# Refining a minibinder against a Coat F domain-containing protein

The target is a Coat F domain-containing protein from Bacillota, possibly a single domain of it: MRQLTPVEVLSLAKLLEMETNALTVAQASLMAISDEQLKTMTQAGIAATQARVAGLQQFVVENKITTAGYGLEKQTQVSGEVQ

The starting design is a 94-residue minibinder: SNNENKLWILRQFGPALQSAFNAFGLMLAINPGKPDKAKKLFKDFGKSIDKFLERLKEALEADEDEVEEKIEEAEEELEIAEEKLEEVSEELSQ

Predicted complex (target, then binder):
């Protein structure tokens, strides 16, 4: 798999943050929703977002991308096979 | 290639921006006392998402000799949508 550029890694971190924040809001909002139709739609949206987050996390793992800190690897030249 | 990675990443932003839009919409729906400024920013955010999605579609349909230009155009619209997202987020955090 091709290595991603630093900008592309930053974009993945932004995606995960964006989806995770949306999840937090939607989950908190369920408590305030009284309309059953809107609640059901919100639950479906939460499930869809959870699936996308899982897919993004899997992509990160498969491509050996760290979202926690860009350049945590000390010796970039040696590595890649530790997976 | 490099363009394939960029397109794949850009495609993920479509659903992500929609999720953010839907979340802000929920916050406005359950708190109808939010100021008109928040509602206006939310509308502007929605428009920026539509513009991004249009540029993304053009990039996905582009010929090989145009694809890099179309990717750059989609990336520019993504930056605008991200700025609008931050504006809505800040306004709703009052």
């Amino acid at each position: 798999m091709r290595q991603l550029t630093p900008v592309e890694v930053l974009s993945l971190a932004k995606l995960l943050e964006m989806e995770t924040n949306a999840l937090t809001v939607a989950q908190a909002s369920l408590m305030a929703i009284s309309d059953e139709q809107l609640k059901t739609m919100t639950q479906a949206g939460i499930a869809a977002t959870q699936a996308r987050v899982a897919g993004l996390q899997q992509f990160v793992v498969e491509n050996k991308i760290t979202t926690a800190g860009y350049g945590l690897e000390k010796q970039t030249q040696v590595s890649g096979e530790v997976q | 290639s490099n363009n394939e990675n960029k397109l794949w990443i850009l495609r993920q932003f479509g659903p992500a921006l929609q999720s953010a839009f839907n979340a802000f919409g929920l916050m406005l729906a359950i708190n109808p006392g939010k100021p008109d400024k928040a509602k206006k920013l939310f509308k502007d955010f929605g428009k920026s998402i539509d513009k991004f999605l249009e540029r993304l579609k053009e990039a996905l349909e582009a010929d090989e000799d145009e694809v890099e230009e179309k990717i750059e155009e989609a990336e520019e619209e993504l930056e605008i949508a991200e700025e609008k997202l931050e504006e809505v987020s800040e306004e709703l955090s009052q």

The site is mostly helical. The binder's first helix lies along the target's nonpolar Leu15, Met18, Val25 and Leu38 and meets its charged Glu19 and Arg52, while the third helix reaches target Lys14 and Met18. Every complex described here is a model, and every binding outcome is computed rather than measured.

## 1. F13H/A20G

In the binder's first helix, Phe13 rests against target Ser11, Lys14, Leu15 and Met18, while Ala20 only grazes target Met18 and Ala22. Introduced together, F13H/A20G is a predicted setback for binding. The variant cannot be placed reliably on the target. Histidine may be too polar for this patch, and glycine may loosen the helix.

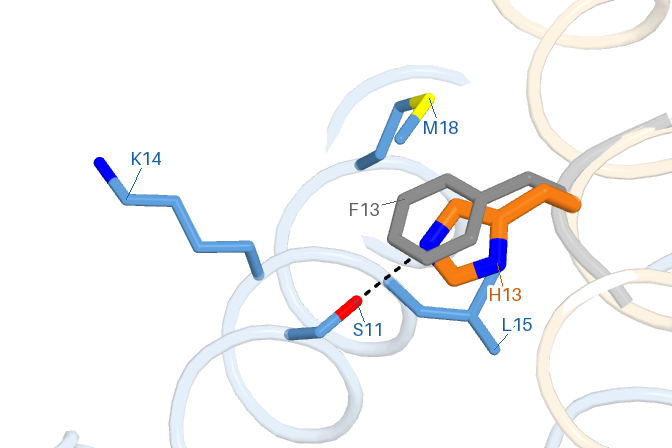
F13H beside target Ser11, Lys14, Leu15 and Met18, with the old side chain gray, the new one orange and target residues blue. The close-ups each come from a single predicted structure, whose polar contacts are dashed; some don't hold up in repeat predictions, and the text doesn't count them.

## 2. L17Y/I30F

Also in the first helix, binder Leu17 touches target Met18, and binder Ile30 meets target Ser29 and Ala32. According to the prediction, the L17Y/I30F variant binds worse than the running best, still the starting design. No dependable arrangement emerges, perhaps because one or both rings need more room than the aliphatic side chains they replace.

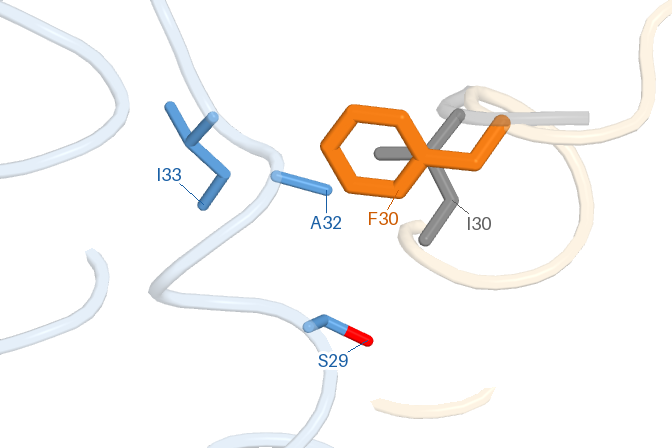
I30F with target Ser29, Ala32 and Ile33.

## 3. F13Q/E82I

Binder Phe13 covers the patch around target Leu15, and Glu82, in the third helix, forms a salt bridge with target Lys14. The computed effect of F13Q/E82I on binding is strongly detrimental. The new contacts are uncertain, but giving up both an aromatic surface and a charge pair is a plausible cause.

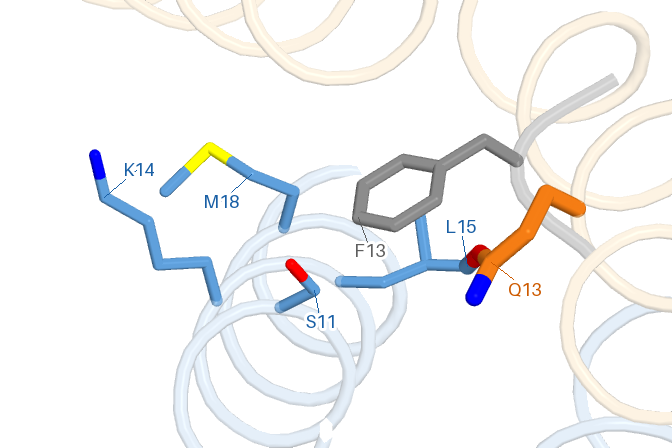
F13Q with target Ser11, Lys14, Leu15 and Met18.

## 4. P15V/S19R

In the first helix, binder Pro15 leans on target Arg52, and binder Ser19 hydrogen-bonds to target Glu19, Thr49 and Arg52. Introducing P15V/S19R sharply lowers the predicted affinity. The model settles on no clear binding mode. A long, positive side chain may crowd and repel target Arg52, though the valine could also contribute.

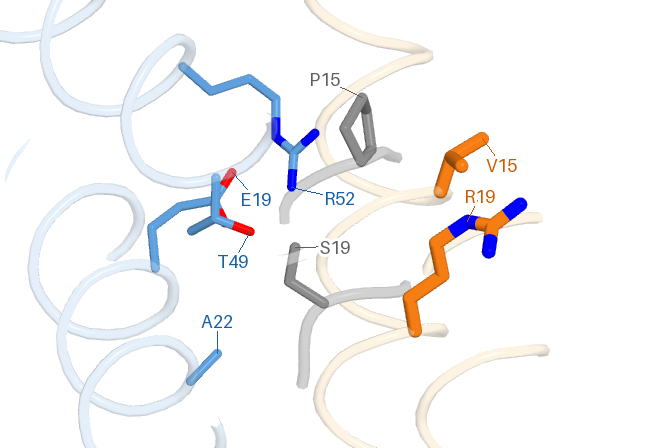
S19R and P15V, overlaid on the earlier design's pose, with target Glu19, Ala22, Thr49 and Arg52.

## 5. A20N/L85F

Binder Ala20 scarcely reaches target Met18 and Ala22, while third-helix Leu85 touches that same methionine. A20N/L85F is expected to raise affinity, and both mutations are carried forward.

Binder Asn20 hydrogen-bonds to target Asn21 and to the backbone of target Met18 and Ala22, and binder Phe85 lies against target Met18 and Asn21. Binder Glu86 gains a salt bridge with target Lys14, while a few contacts lapse, including the bond from binder Ser19 to target Glu19. The new bonds and broader packing probably outweigh the losses, although neither mutation can be credited alone.

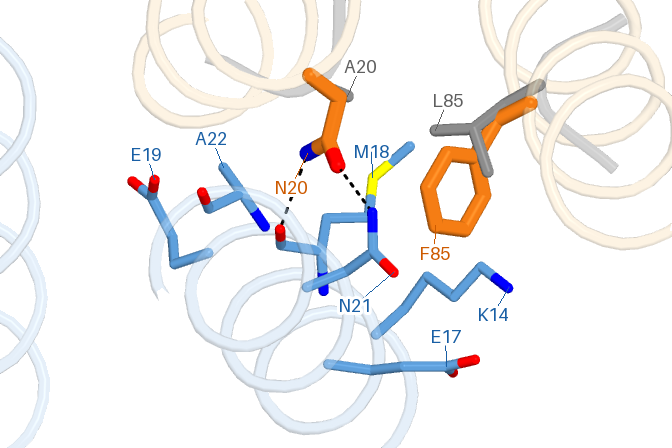
A20N and L85F amid target Lys14, Glu17, Met18, Glu19, Asn21 and Ala22.

## 6. N2R/L26F

At the start of the first helix, binder Asn2 hydrogen-bonds to target Arg2. Farther along, binder Leu26 sits among target Ser29, Ile33 and Leu38. In this binder, N2R/L26F is a major setback for modelled binding. The new arginine only brushes target Glu8, the ring meets target Leu38 and Thr42, and binder Ile30 loses its packing. The ring may wedge this end away, adding to the loss of the hydrogen bond.

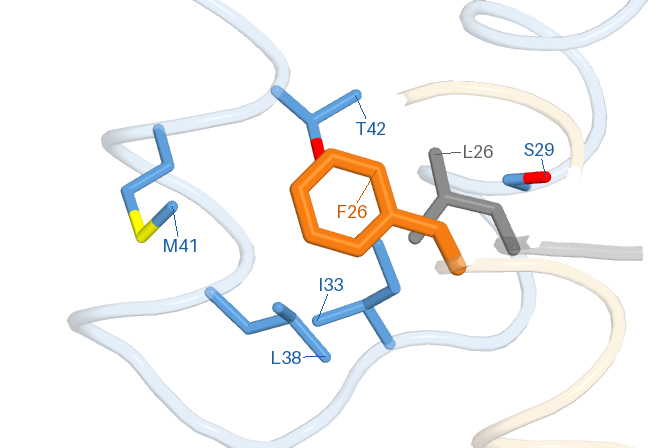
L26F with target Ser29, Ile33, Leu38, Met41 and Thr42.

## 7. N20W

Binder Asn20 bonds to target Asn21 and the neighboring backbone. The N20W variant is predicted to bind far worse than the running best. Tryptophan retains the bond to the backbone of target Met18 and spreads as far as target Val25, but the other bonds disappear, and binder Phe85 leaves target Met18 and Asn21. The bulky indole seems to displace better-fitting interactions.

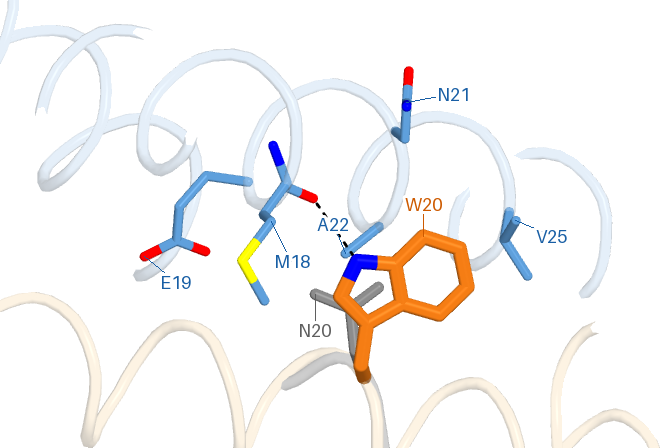
N20W with target Met18, Glu19, Asn21, Ala22 and Val25.

## 8. F13L

Binder Phe13 spans target Ser11, Lys14, Leu15 and Met18. The predicted effect of F13L on binding is severely detrimental. Leucine reaches only target Leu15, and binder Asn20 loses its bond to the backbone of target Ala22. Hydrophobicity alone appears insufficient here, and the breadth of the ring probably matters.

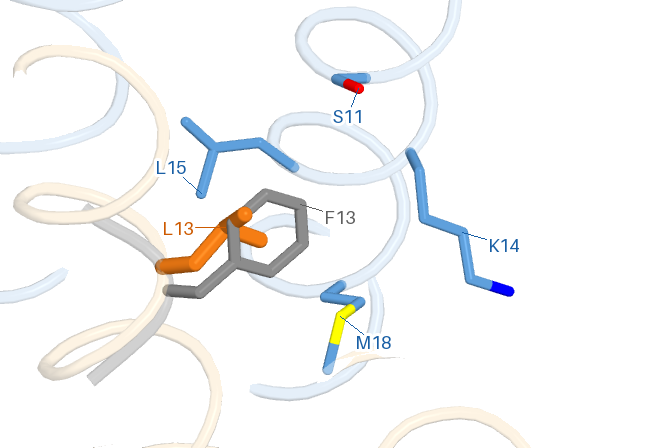
F13L facing target Ser11, Lys14, Leu15 and Met18.

## 9. F13L/F85L

This variant pairs the same mutation of binder Phe13 with a reversion of Phe85, which contacts target Met18 and Asn21. Introducing F13L/F85L greatly lowers computed affinity. Binder Leu13 touches target Leu15 and Met18, binder Leu85 keeps only the methionine, and binder Glu86 loses its salt bridge. Reduced coverage is the likely cause, but F13L is so costly alone that the share of F85L is unclear.

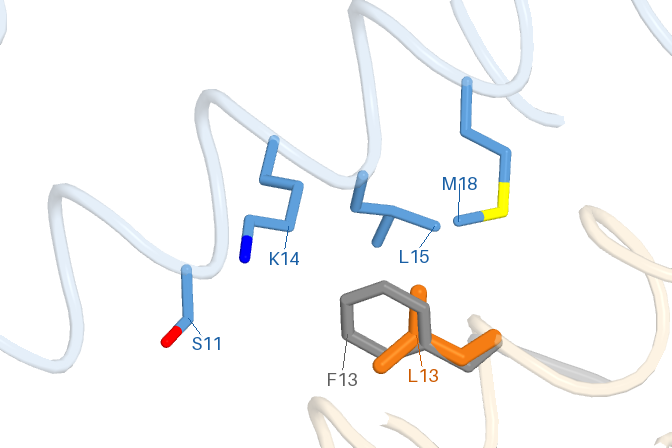
F13L in the double mutant, with target Ser11, Lys14, Leu15 and Met18.

## 10. E86D

In the third helix, binder Glu86 pairs with target Lys14 but also lies near the like-charged target Glu17. E86D is expected to raise affinity, and it joins A20N/L85F in the running best. Aspartate keeps both the salt bridge and the unfavorable neighbor, so the contacts do not explain the gain. A shorter side chain might lose less freedom on binding.

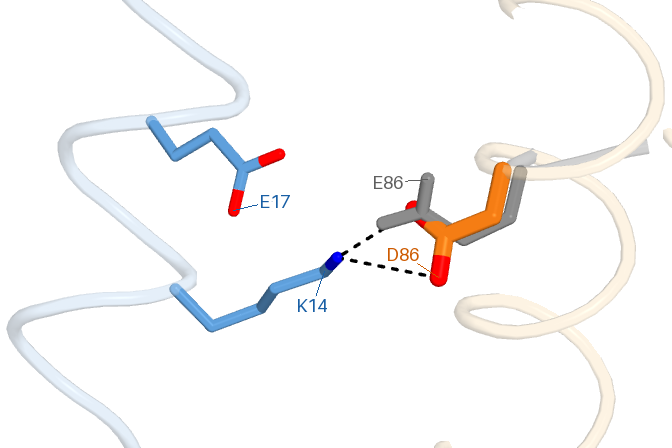
E86D with target Lys14 and Glu17.

## 11. A16V/A23E

Binder Ala16 and Ala23, in the first helix, touch target Glu19 and Val25, respectively. Introduced into the running best, A16V/A23E is a large predicted setback. The valine adds contacts with target Leu15 and Met18, and the glutamate with target Ala22 and Ala26. More contact need not help: valine is a poorer helix former than alanine, and the glutamate may shed water without finding a countercharge.

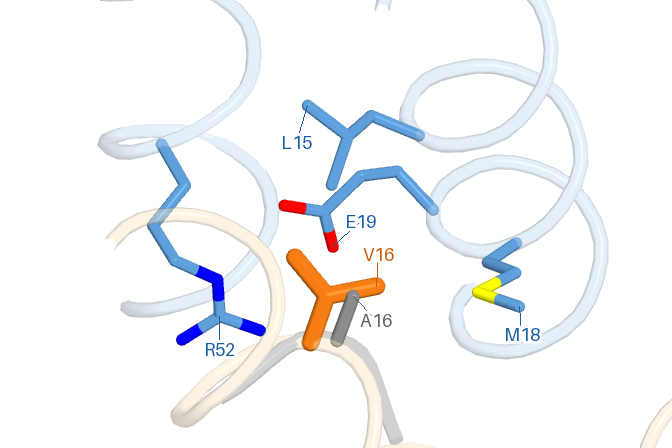
A16V with target Leu15, Met18, Glu19 and Arg52.

## 12. W8N/D86Y

Binder Trp8, in the first helix, rests on target Phe59, and binder Asp86 pairs with target Lys14. According to the prediction, W8N/D86Y binds much worse than the running best. The asparagine finds no lasting partner, and the tyrosine hydrogen-bonds to target Glu17. Binder Glu82 takes over the salt bridge, so lost aromatic packing may be important, though the two mutations are not separated.

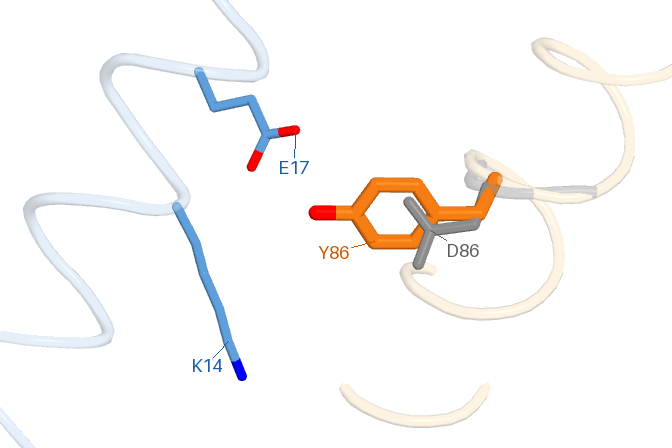
D86Y with target Lys14 and Glu17.

## 13. P15L

Binder Pro15 lies against target Arg52. The modelled effect of P15L on binding is detrimental. Leucine keeps that contact and binder Ala16 gains one with target Met18, so the contacts offer no explanation. Proline may give the helix a local shape that suits the site.

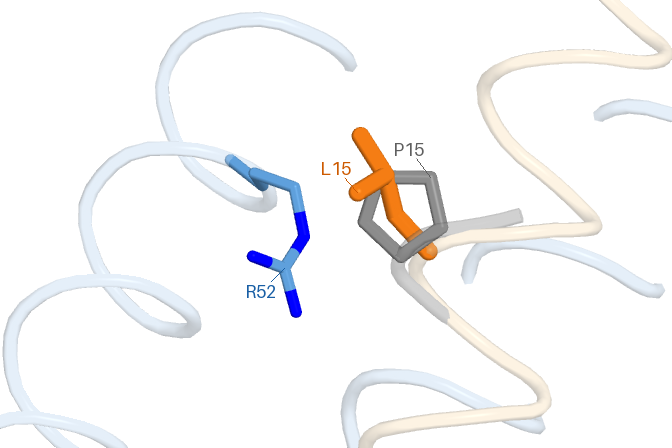
P15L beside target Arg52.

## 14. N2Q/N5K

Early in the first helix, binder Asn2 now just skims target Glu8, and binder Asn5 touches target Leu4. Introducing N2Q/N5K lowers predicted affinity. The glutamine makes no persistent contact, while the lysine forms a salt bridge with target Glu8 but approaches target Arg2. Repulsion there may offset the new charge pair.

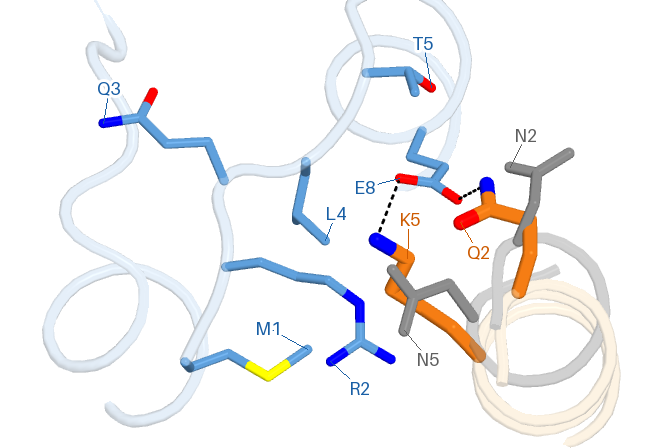
N5K and N2Q with target Met1 through Thr5 and Glu8.

## 15. F13Q/P15L

Binder Phe13 covers target Ser11, Lys14, Leu15 and Met18, and binder Pro15 meets target Arg52. F13Q/P15L is expected to lower affinity. The glutamine retains only target Leu15, while the new leucine stays on the arginine. Losing the ring probably hurts, but P15L is unfavorable by itself, so the blame cannot be divided.

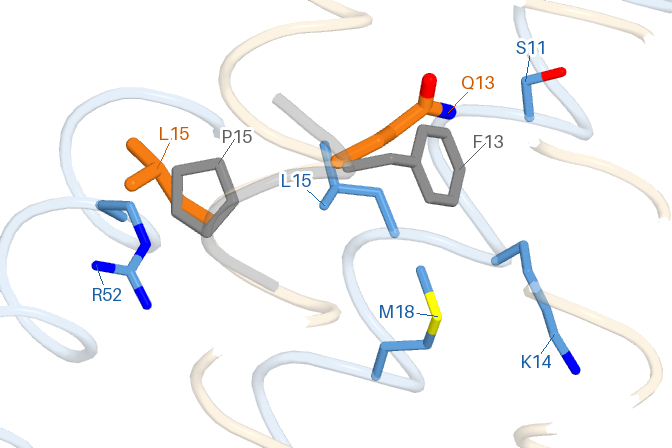
F13Q and P15L with target Ser11, Lys14, Leu15, Met18 and Arg52.

## 16. I9L/N22F

In the first helix, binder Ile9 touches target Glu8, and binder Asn22 has no stable partner on the target. Introduced into this binder, I9L/N22F is a predicted improvement, and both mutations are kept. The leucine reaches target Glu8 and Ser11, and the phenylalanine settles against target Leu38, Met41 and Thr42. Covering this largely nonpolar patch plausibly helps, although neither mutation is tested alone.

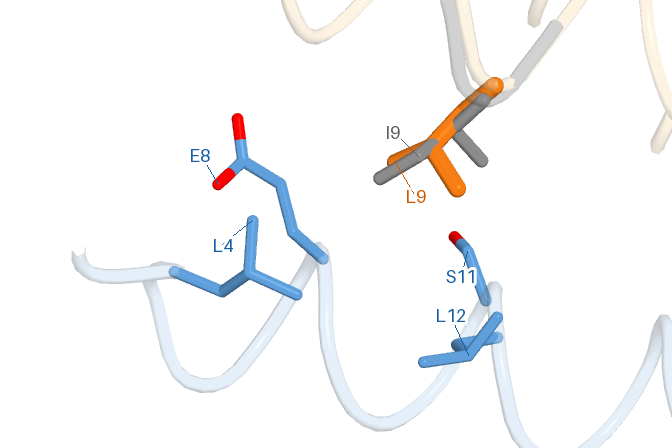
I9L with target Leu4, Glu8, Ser11 and Leu12.

## The final design and what the target favors

The best design carries I9L/A20N/N22F/L85F/E86D and is predicted, with a confidently modelled interface, to bind far better than the start: SNNENKLWLLRQFGPALQSNFFAFGLMLAINPGKPDKAKKLFKDFGKSIDKFLERLKEALEADEDEVEEKIEEAEEELEIAEEKFDEVSEELSQ

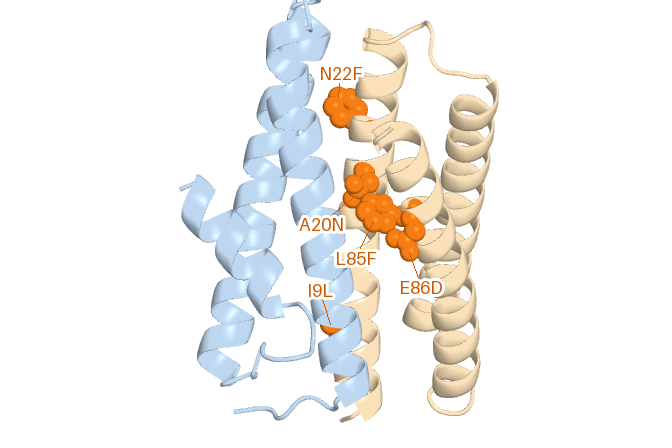
The final complex, with the target pale blue, the binder pale orange and the mutated side chains as orange spheres.

The predictions favor a first helix with a broad aromatic ring at position 13, over target Leu15 and Met18, and a compact hydrogen-bonding residue at position 20, beside target Asn21. They also favor proline at binder position 15 and a short acidic side chain at 86, facing target Lys14. Paired mutations give less direct support for the binder's aromatic Trp8, Phe22 and Phe85, aliphatic Leu9, Leu17, Leu26 and Ile30, and small Ala16, Ser19 and Ala23.

The models disfavor smaller or polar replacements for binder Phe13 and a bulky ring at position 20. Variants that put positive charge near target Arg2 or Arg52, or an acid against target Val25, also fare poorly. Added bulk appears most useful where it reaches uncovered surface without displacing a neighbor.